# Designing a nanobody against an Arm DNA-binding domain

The target is an Arm DNA-binding domain-containing protein from Gammaproteobacteria.

Target sequence: MNSSQIKALVRAGEDVRKSVGDGLYFRIEQGTASWFVRYTYAGKRKAITLPEGYPNCSLADAKIFLQ

Starting nanobody, numbered sequentially along the chain: QVQLVESGGGLVQPGGSLRLSCAASGFPFLIFIMNWYRQVPGQGLEWVTSIDPAGDSNYADSVKGRFTVSRDNPKSTVSLQMNSLKPEDTGVYYCMAQLAVRPGLIHWGQGTQVTVSS

This is the structural model for those sequences.
């Protein structure tokens, strides 16, 4: 998934949840765009939302966060 | 530069308490599972506790009810409150960070000595 695809999702305005790779996800929920990470802890699937959403945290910014 | 710096170790009598701290820098602390391990004299490295990004924790049976792990994500610190200490708790305590999405990415601290003795 690239920056143009992110912009297209935002323009469409529908609620979405898309994998961008390496456990990173992009979500739009009621007009709010955010980033979250999925992981496993103690046998359970967990998620944590990054502090900054889109567009303040770009796709590139979110990927750097995982490095 | 990645750093994990443990502090708060020392000498304490049986039944006493200590609070260990681990200050993290150089990596995105928020998305790491934080762990405490200990090296007990004459034994291998033993997992003590972990705490995930959301604050959920898990403990080795030997420390349940006596130890409490906590984290402060804005300050990039993890703490270990150790109560009702026993001679068997003596060892070098290490902070360890592992990336939640790729647990094989691991950072280790240098350790802090805890000695429980009369």
């Amino acid at each position: 998934m690239n920056s143009s695809q992110i912009k297209a999702l935002v323009r469409a305005g529908e609620d979405v949840r898309k994998s961008v790779g390496d456990g990173l996800y992009f979500r739009i929920e009621q007009g709010t765009a955010s980033w979250f990470v999925r992981y496993t802890y103690a046998g359970k699937r967990k998620a944590i939302t990054l502090p900054e959403g889109y567009p303040n945290c770009s796709l590139a910014d979110a990927k750097i966060f995982l490095q | 530069q990645v750093q994990l710096v443990e502090s708060g170790g020392g000498l304490v009598q049986p039944g006493g308490s200590l609070r260990l701290s681990c200050a993290a820098s150089g990596f995105p602390f928020l998305i790491f599972i934080m762990n405490w391990y200990r090296q007990v004299p004459g034994q291998g490295l033993e997992w003590v506790t972990s705490i995930d990004p959301a604050g959920d924790s898990n403990y080795a049976d030997s420390v349940k009810g006596r130890f409490t792990v906590s984290r402060d994500n804005p300050k990039s610190t993890v703490s270990l409150q150790m109560n009702s200490l026993k001679p068997e708790d003596t060892g070098v305590y290490y902070c360890m960070a592992q990336l939640a999405v790729r647990p094989g990415l691991i950072h280790w601290g240098q350790g802090t000595q805890v000695t429980v003795s009369s």

Every structure and outcome here is computed, so statements about binding are predictions, not measurements.

## CDR1, CDR2 and the target's tyrosines

We begin with I33→Y + P53→A + A54→S, which ranks far worse than the starting design. The new CDR1 tyrosine reaches the target's Y39 and T40 backbone, and the CDR2 serine hydrogen-bonds to target K46. But position 53 gives up target Y39, and binder L30 leaves target P51. With three replacements, we cannot assign the blame.

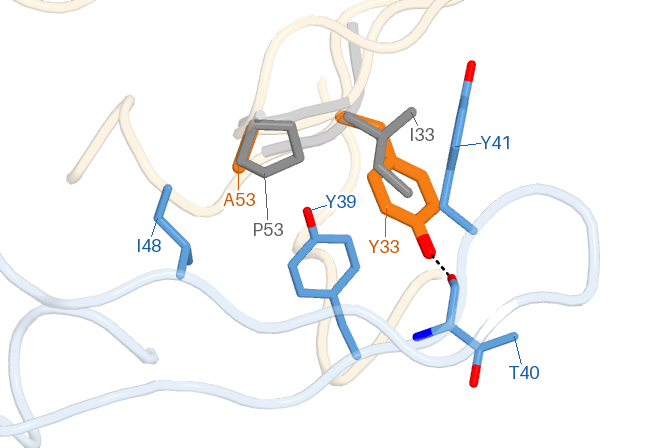
I33→Y + P53→A beside target Y39, T40, Y41 and I48, with old side chains gray, new ones orange and target residues blue. Each close-up shows one of several predicted models, with close polar atoms joined by dashes; some don't hold up in repeat predictions, and the text doesn't count them.

Next, D52→Y in CDR2 is expected to hurt badly. The aspartate lies against the target's Y39 and Y41, hydrogen-bonds to Y39 and forms a salt bridge with K46. Tyrosine still touches both rings but loses both polar interactions, which probably matter more than added bulk.

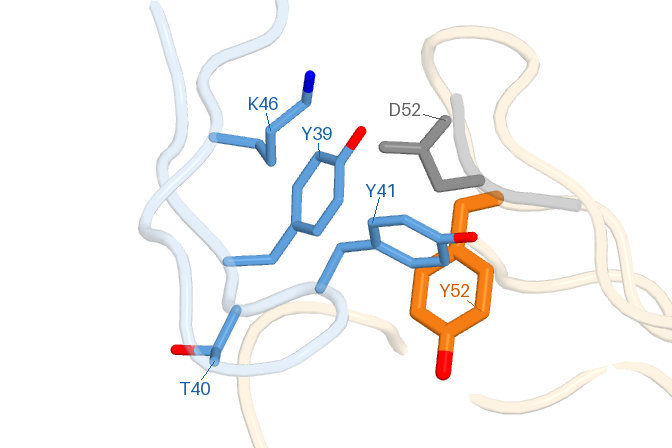
D52→Y near target Y39, T40, Y41 and K46.

I33→V is predicted to be harmless, though no gain. Either side chain rests against the target's Y41, so the extra carbon seems dispensable. The starting design remains the incumbent.

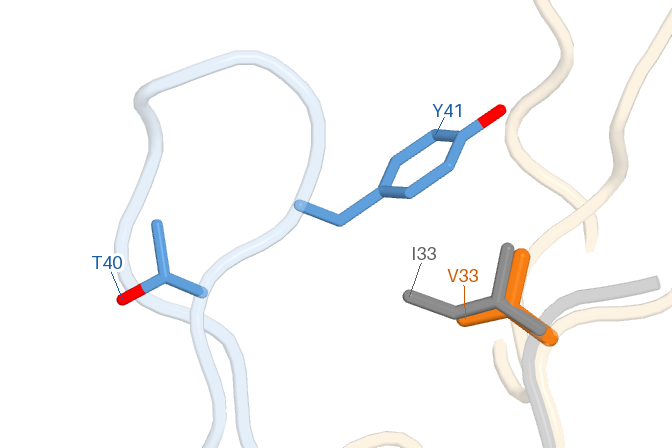
I33→V with target T40 and Y41.

With S50→F + P53→T + R102→N, predicted affinity is much lower. Threonine adds hydrogen bonds to target Y39, but binder D52 loses its hold on that residue. Phenylalanine trades the serine's hydrogen bonds to target Y41 for nonpolar contact, and in CDR3 the asparagine drops the arginine's bond to the target's L66 backbone. Any of these losses could contribute.

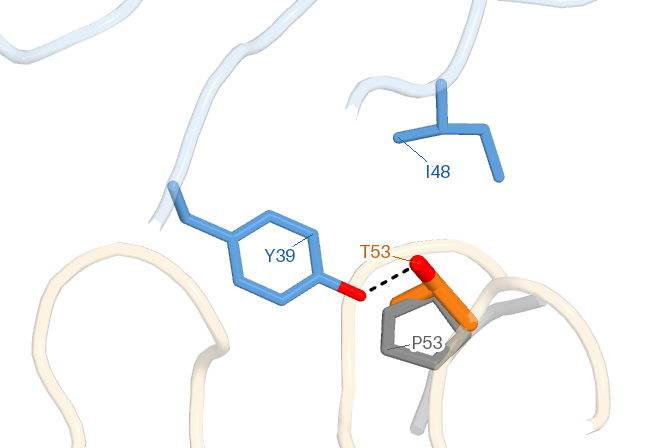
P53→T with target Y39 and I48.

## CDR3 and the strand around target V37

The trial of I33→W + A100→L + R102→H also ranks far worse. Tryptophan abandons target Y41 and only grazes T40, leucine meets target Y39 as alanine already does, and histidine loses the bond to target L66. Two contacts go, with little in return.

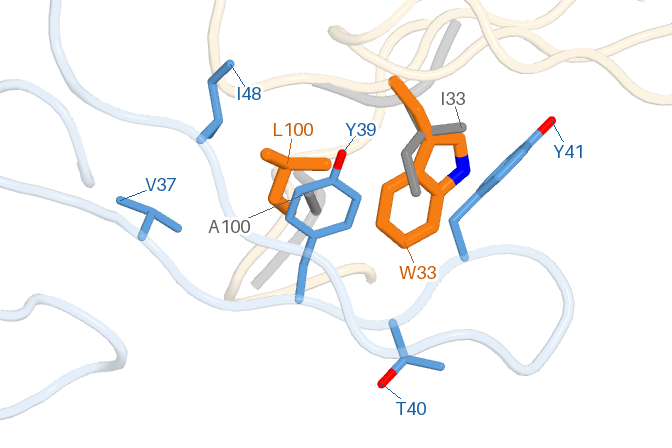
I33→W + A100→L among target V37, Y39, T40, Y41 and I48.

V101→G is predicted to be harmful. This CDR3 valine sits against the target's V37, whereas glycine merely brushes R38 and Y39. Removing a hydrophobic contact, and perhaps loosening the loop, would explain the cost.

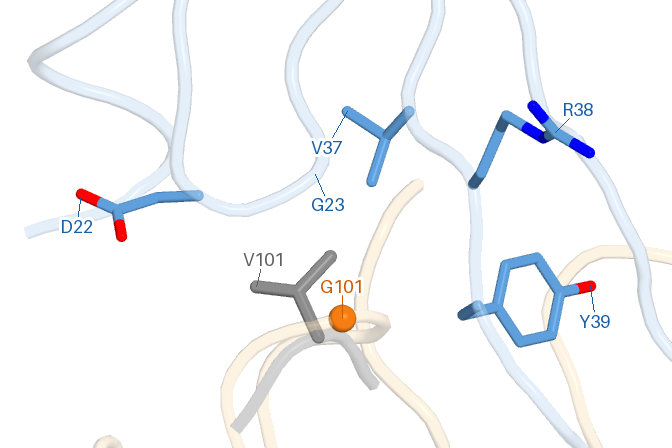
V101→G near target D22, G23, V37, R38 and Y39.

Going larger, V101→Y is expected to hurt as well. Tyrosine keeps target V37 and hydrogen-bonds to the L66 backbone, but binder R102 loses its own bond there. Together, these trials suggest a compact hydrophobic side chain fits best.

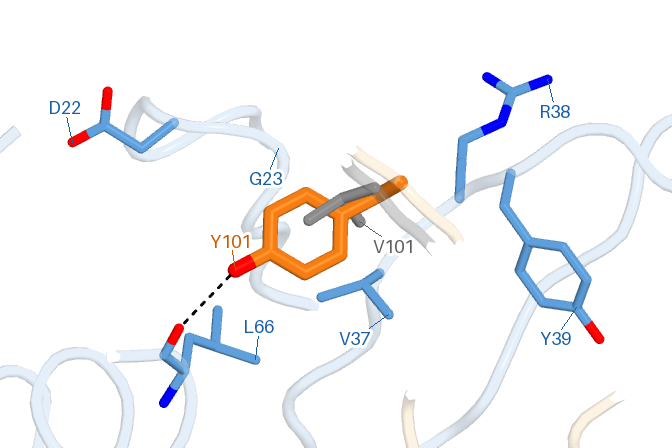
V101→Y near target D22, G23, V37, R38, Y39 and L66.

## CDR2 and target I48

For A54→L, predicted affinity is higher. Alanine hardly reaches the target's Y39 and K46, while leucine settles against I48. Burying two aliphatic side chains together, with no other contact lost, is the likely benefit. This design becomes the incumbent.

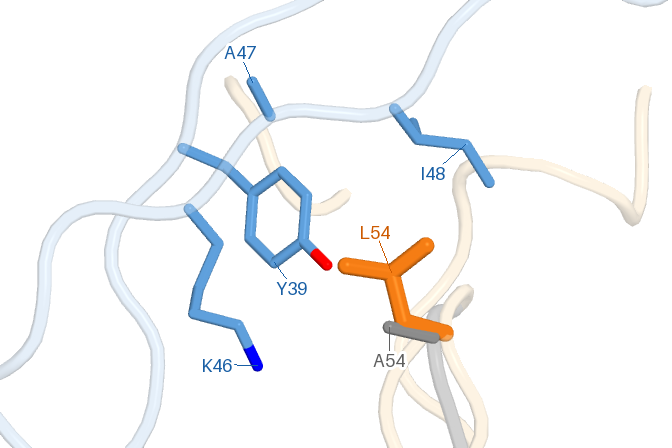
A54→L with target Y39, K46, A47 and I48.

On that background, L30→V + D52→E + S57→G ranks far worse. The CDR1 leucine spans the target's I48, P51 and F65, and the shorter valine largely withdraws from them. Glutamate keeps the polar bonds but no longer nestles against target Y39, and glycine loses only a faint touch on target Y41. The first two are plausible culprits, though this trial cannot separate them.

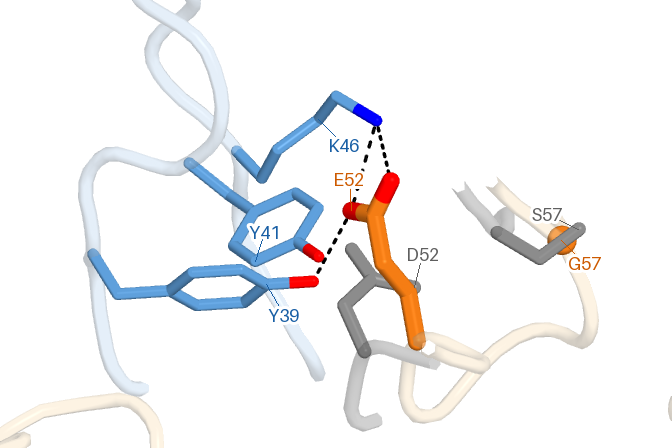
D52→E + S57→G beside target Y39, Y41 and K46.

S57→N leaves predicted affinity about unchanged, and the incumbent stays. Both residues only skim the target's Y41, so this CDR2 position appears peripheral.

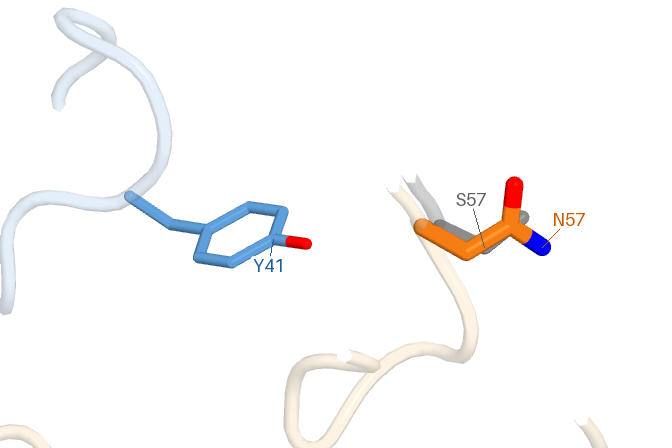
S57→N next to target Y41.

## The target's C-terminal end and the K46 patch

In CDR3, L99→V is predicted to be harmful. The incumbent's leucine leans on the target's L66, at the end of a helix. Valine is probably too short to maintain that contact.

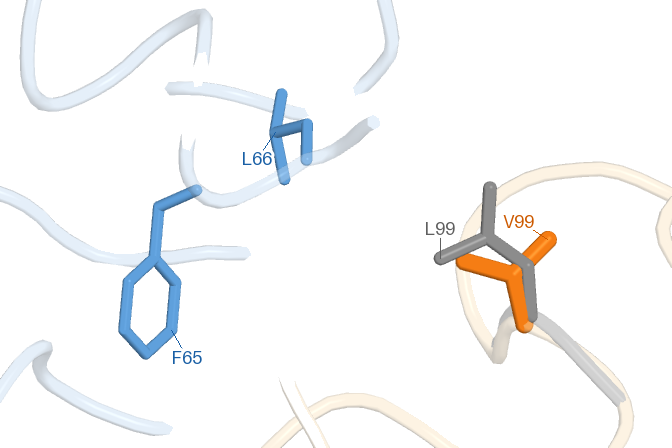
L99→V with target F65 and L66.

Back in CDR2, D52→I + P53→L + N58→I is expected to hurt severely. The complex cannot be modelled reliably, so we have no new contacts to read. The replacements do remove the charge that pairs with target K46, along with an asparagine that hydrogen-bonds to target Y41.

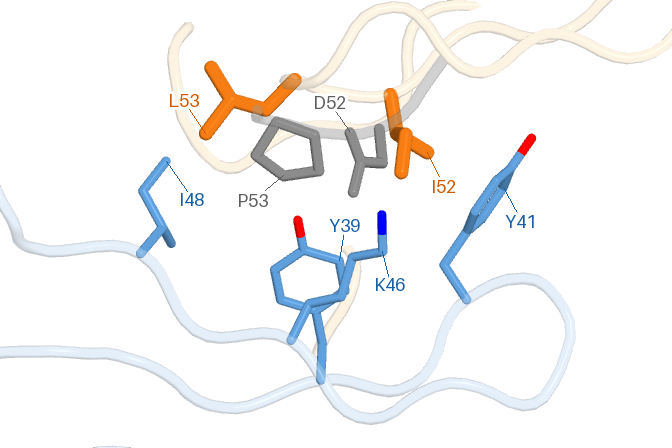
D52→I + P53→L with target Y39, Y41, K46 and I48.

L99→H ranks better and gives us a new incumbent. Histidine keeps the contact with target L66 and adds a hydrogen bond to its backbone, although binder I31 slips away from target F65 and L66. Helix ends often leave backbone carbonyls unpaired, which may be why a donor suits this spot.

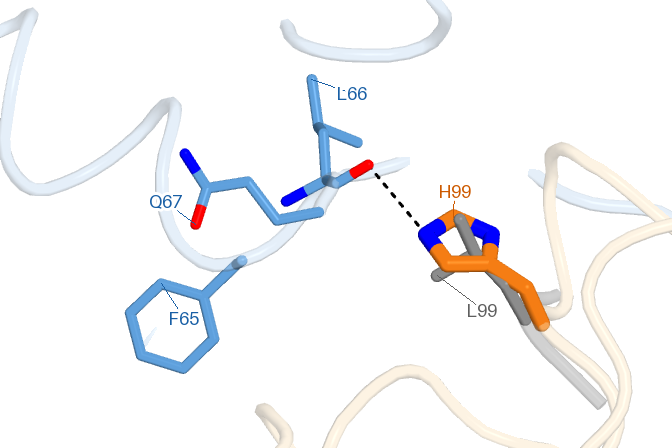
L99→H beside target F65, L66 and Q67.

Taken alone, D52→E lowers predicted affinity. The salt bridge to target K46 and hydrogen bond to Y39 survive, but the snug fit against Y39 goes, and binder S50 and N58 lose backbone hydrogen bonds with target Y41. One extra methylene apparently disturbs the neighboring network, so charge alone is not enough.

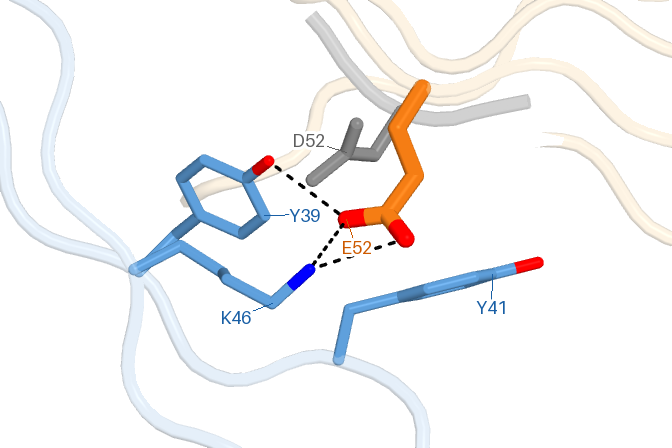
D52→E with target Y39, Y41 and K46.

A100→E in CDR3 is expected to hurt. Glutamate adds target V37 to alanine's contact with Y39, but gains no salt bridge. Placing an unpaired charge on this largely nonpolar surface may be the cost. Meanwhile, binder H99 shifts its hydrogen bond from target L66 to F65.

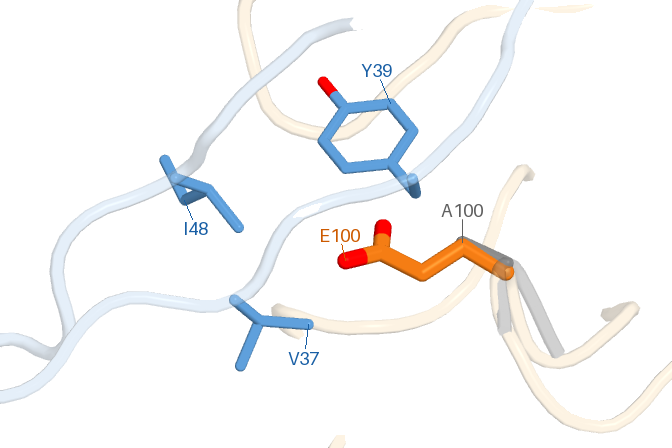
A100→E near target V37, Y39 and I48.

H99→N ranks about the same, so histidine stays. Asparagine makes less nonpolar contact with target L66 but preserves the backbone hydrogen bond, and binder R102 gains a salt bridge with target D22. This supports the idea that a donor matters more here than a ring.

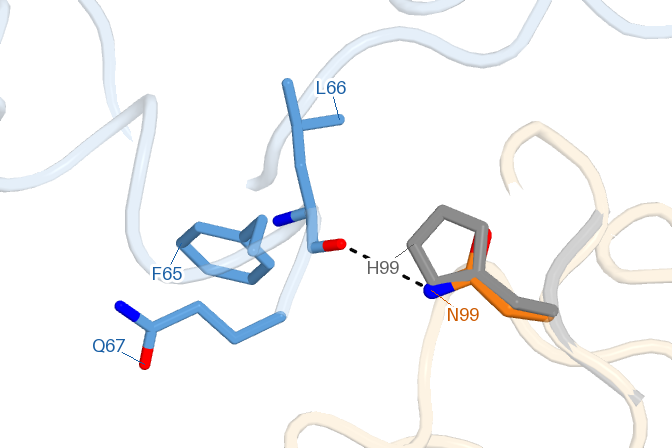
H99→N beside target F65, L66 and Q67.

## Across the three loops

I31→V + F32→Y + P53→G is predicted to be helpful and becomes the incumbent. In CDR1, position 31 moves from target V37 to F65, and tyrosine hydrogen-bonds to the backbone of target Q67, which phenylalanine scarcely reaches. Glycine surrenders most of proline's contact with target Y39 and I48, while binder R102 and L105 close in on target L66 and Q67. A closer grip on the target's end may outweigh the losses, but no single replacement can take the credit.

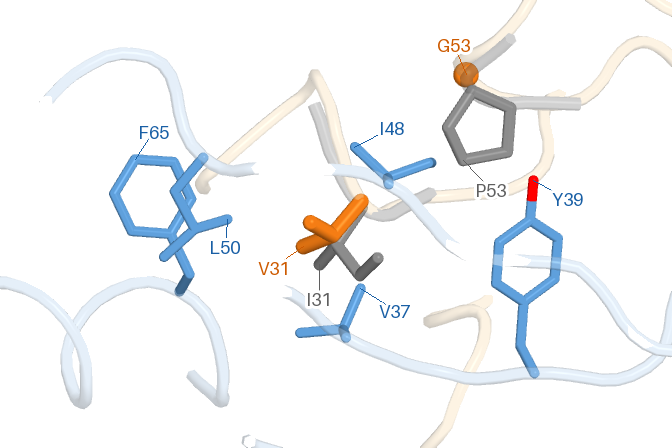
I31→V + P53→G among target V37, Y39, I48, L50 and F65.

With D52→E + L54→Y + V101→D, predicted affinity is far lower. No dependable binding arrangement emerges, so contacts cannot explain the result. We know glutamate is already unfavorable alone, and the other replacements alter hydrophobic residues that meet target I48 and Y39 in the incumbent.

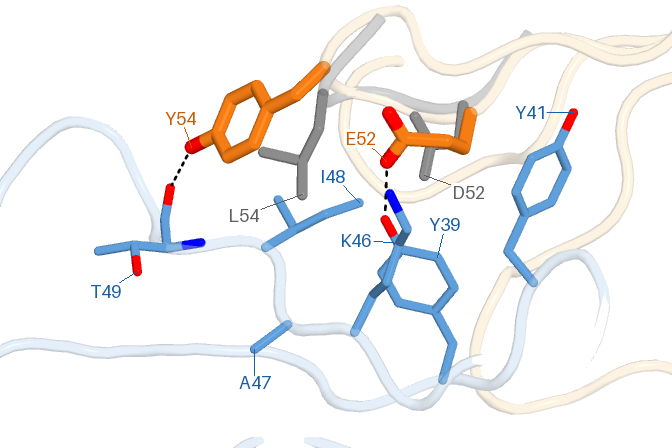
D52→E + L54→Y with target Y39, Y41, K46, A47, I48 and T49.

## What this target wants

The best design carries I31→V + F32→Y + P53→G + A54→L + L99→H. It ranks far better than the start, and its interface is predicted with confidence.

Final sequence: QVQLVESGGGLVQPGGSLRLSCAASGFPFLVYIMNWYRQVPGQGLEWVTSIDGLGDSNYADSVKGRFTVSRDNPKSTVSLQMNSLKPEDTGVYYCMAQHAVRPGLIHWGQGTQVTVSS

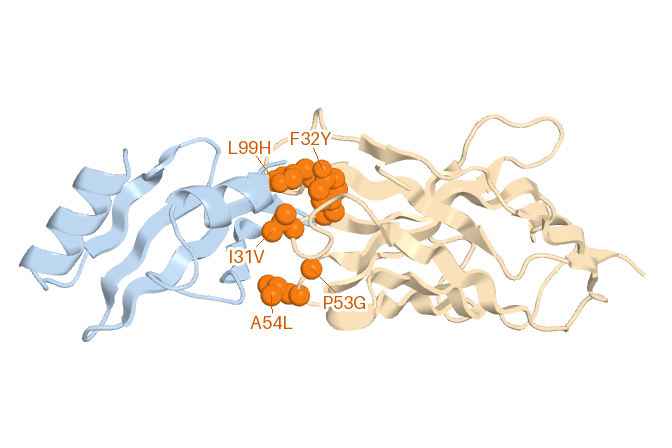
The whole final complex, with the target pale blue, the binder pale orange and side chains that differ from the start as orange spheres.

The predictions favor a precise polar network around the target's Y39, Y41 and K46. Aspartate at binder position 52 anchors it, supported by S50, D56 and N58. Nearby, they favor aliphatic side chains: binder L30 and L54 against target I48, isoleucine or valine at 33 against target Y41, and compact A100 and V101 against target Y39.

At the target's F65, L66 and Q67, the predictions favor hydrogen-bond donors that reach the backbone. Histidine or asparagine serves at binder position 99. The best design also uses Y32 and R102, with P28 and V31 resting on target F65, although these are never varied alone.

They disfavor lengthening or neutralizing binder D52, shortening 99 to valine, placing glutamate at 100, and using glycine or tyrosine at 101. Extra contacts offer little predicted benefit when they displace the ones already holding the interface together.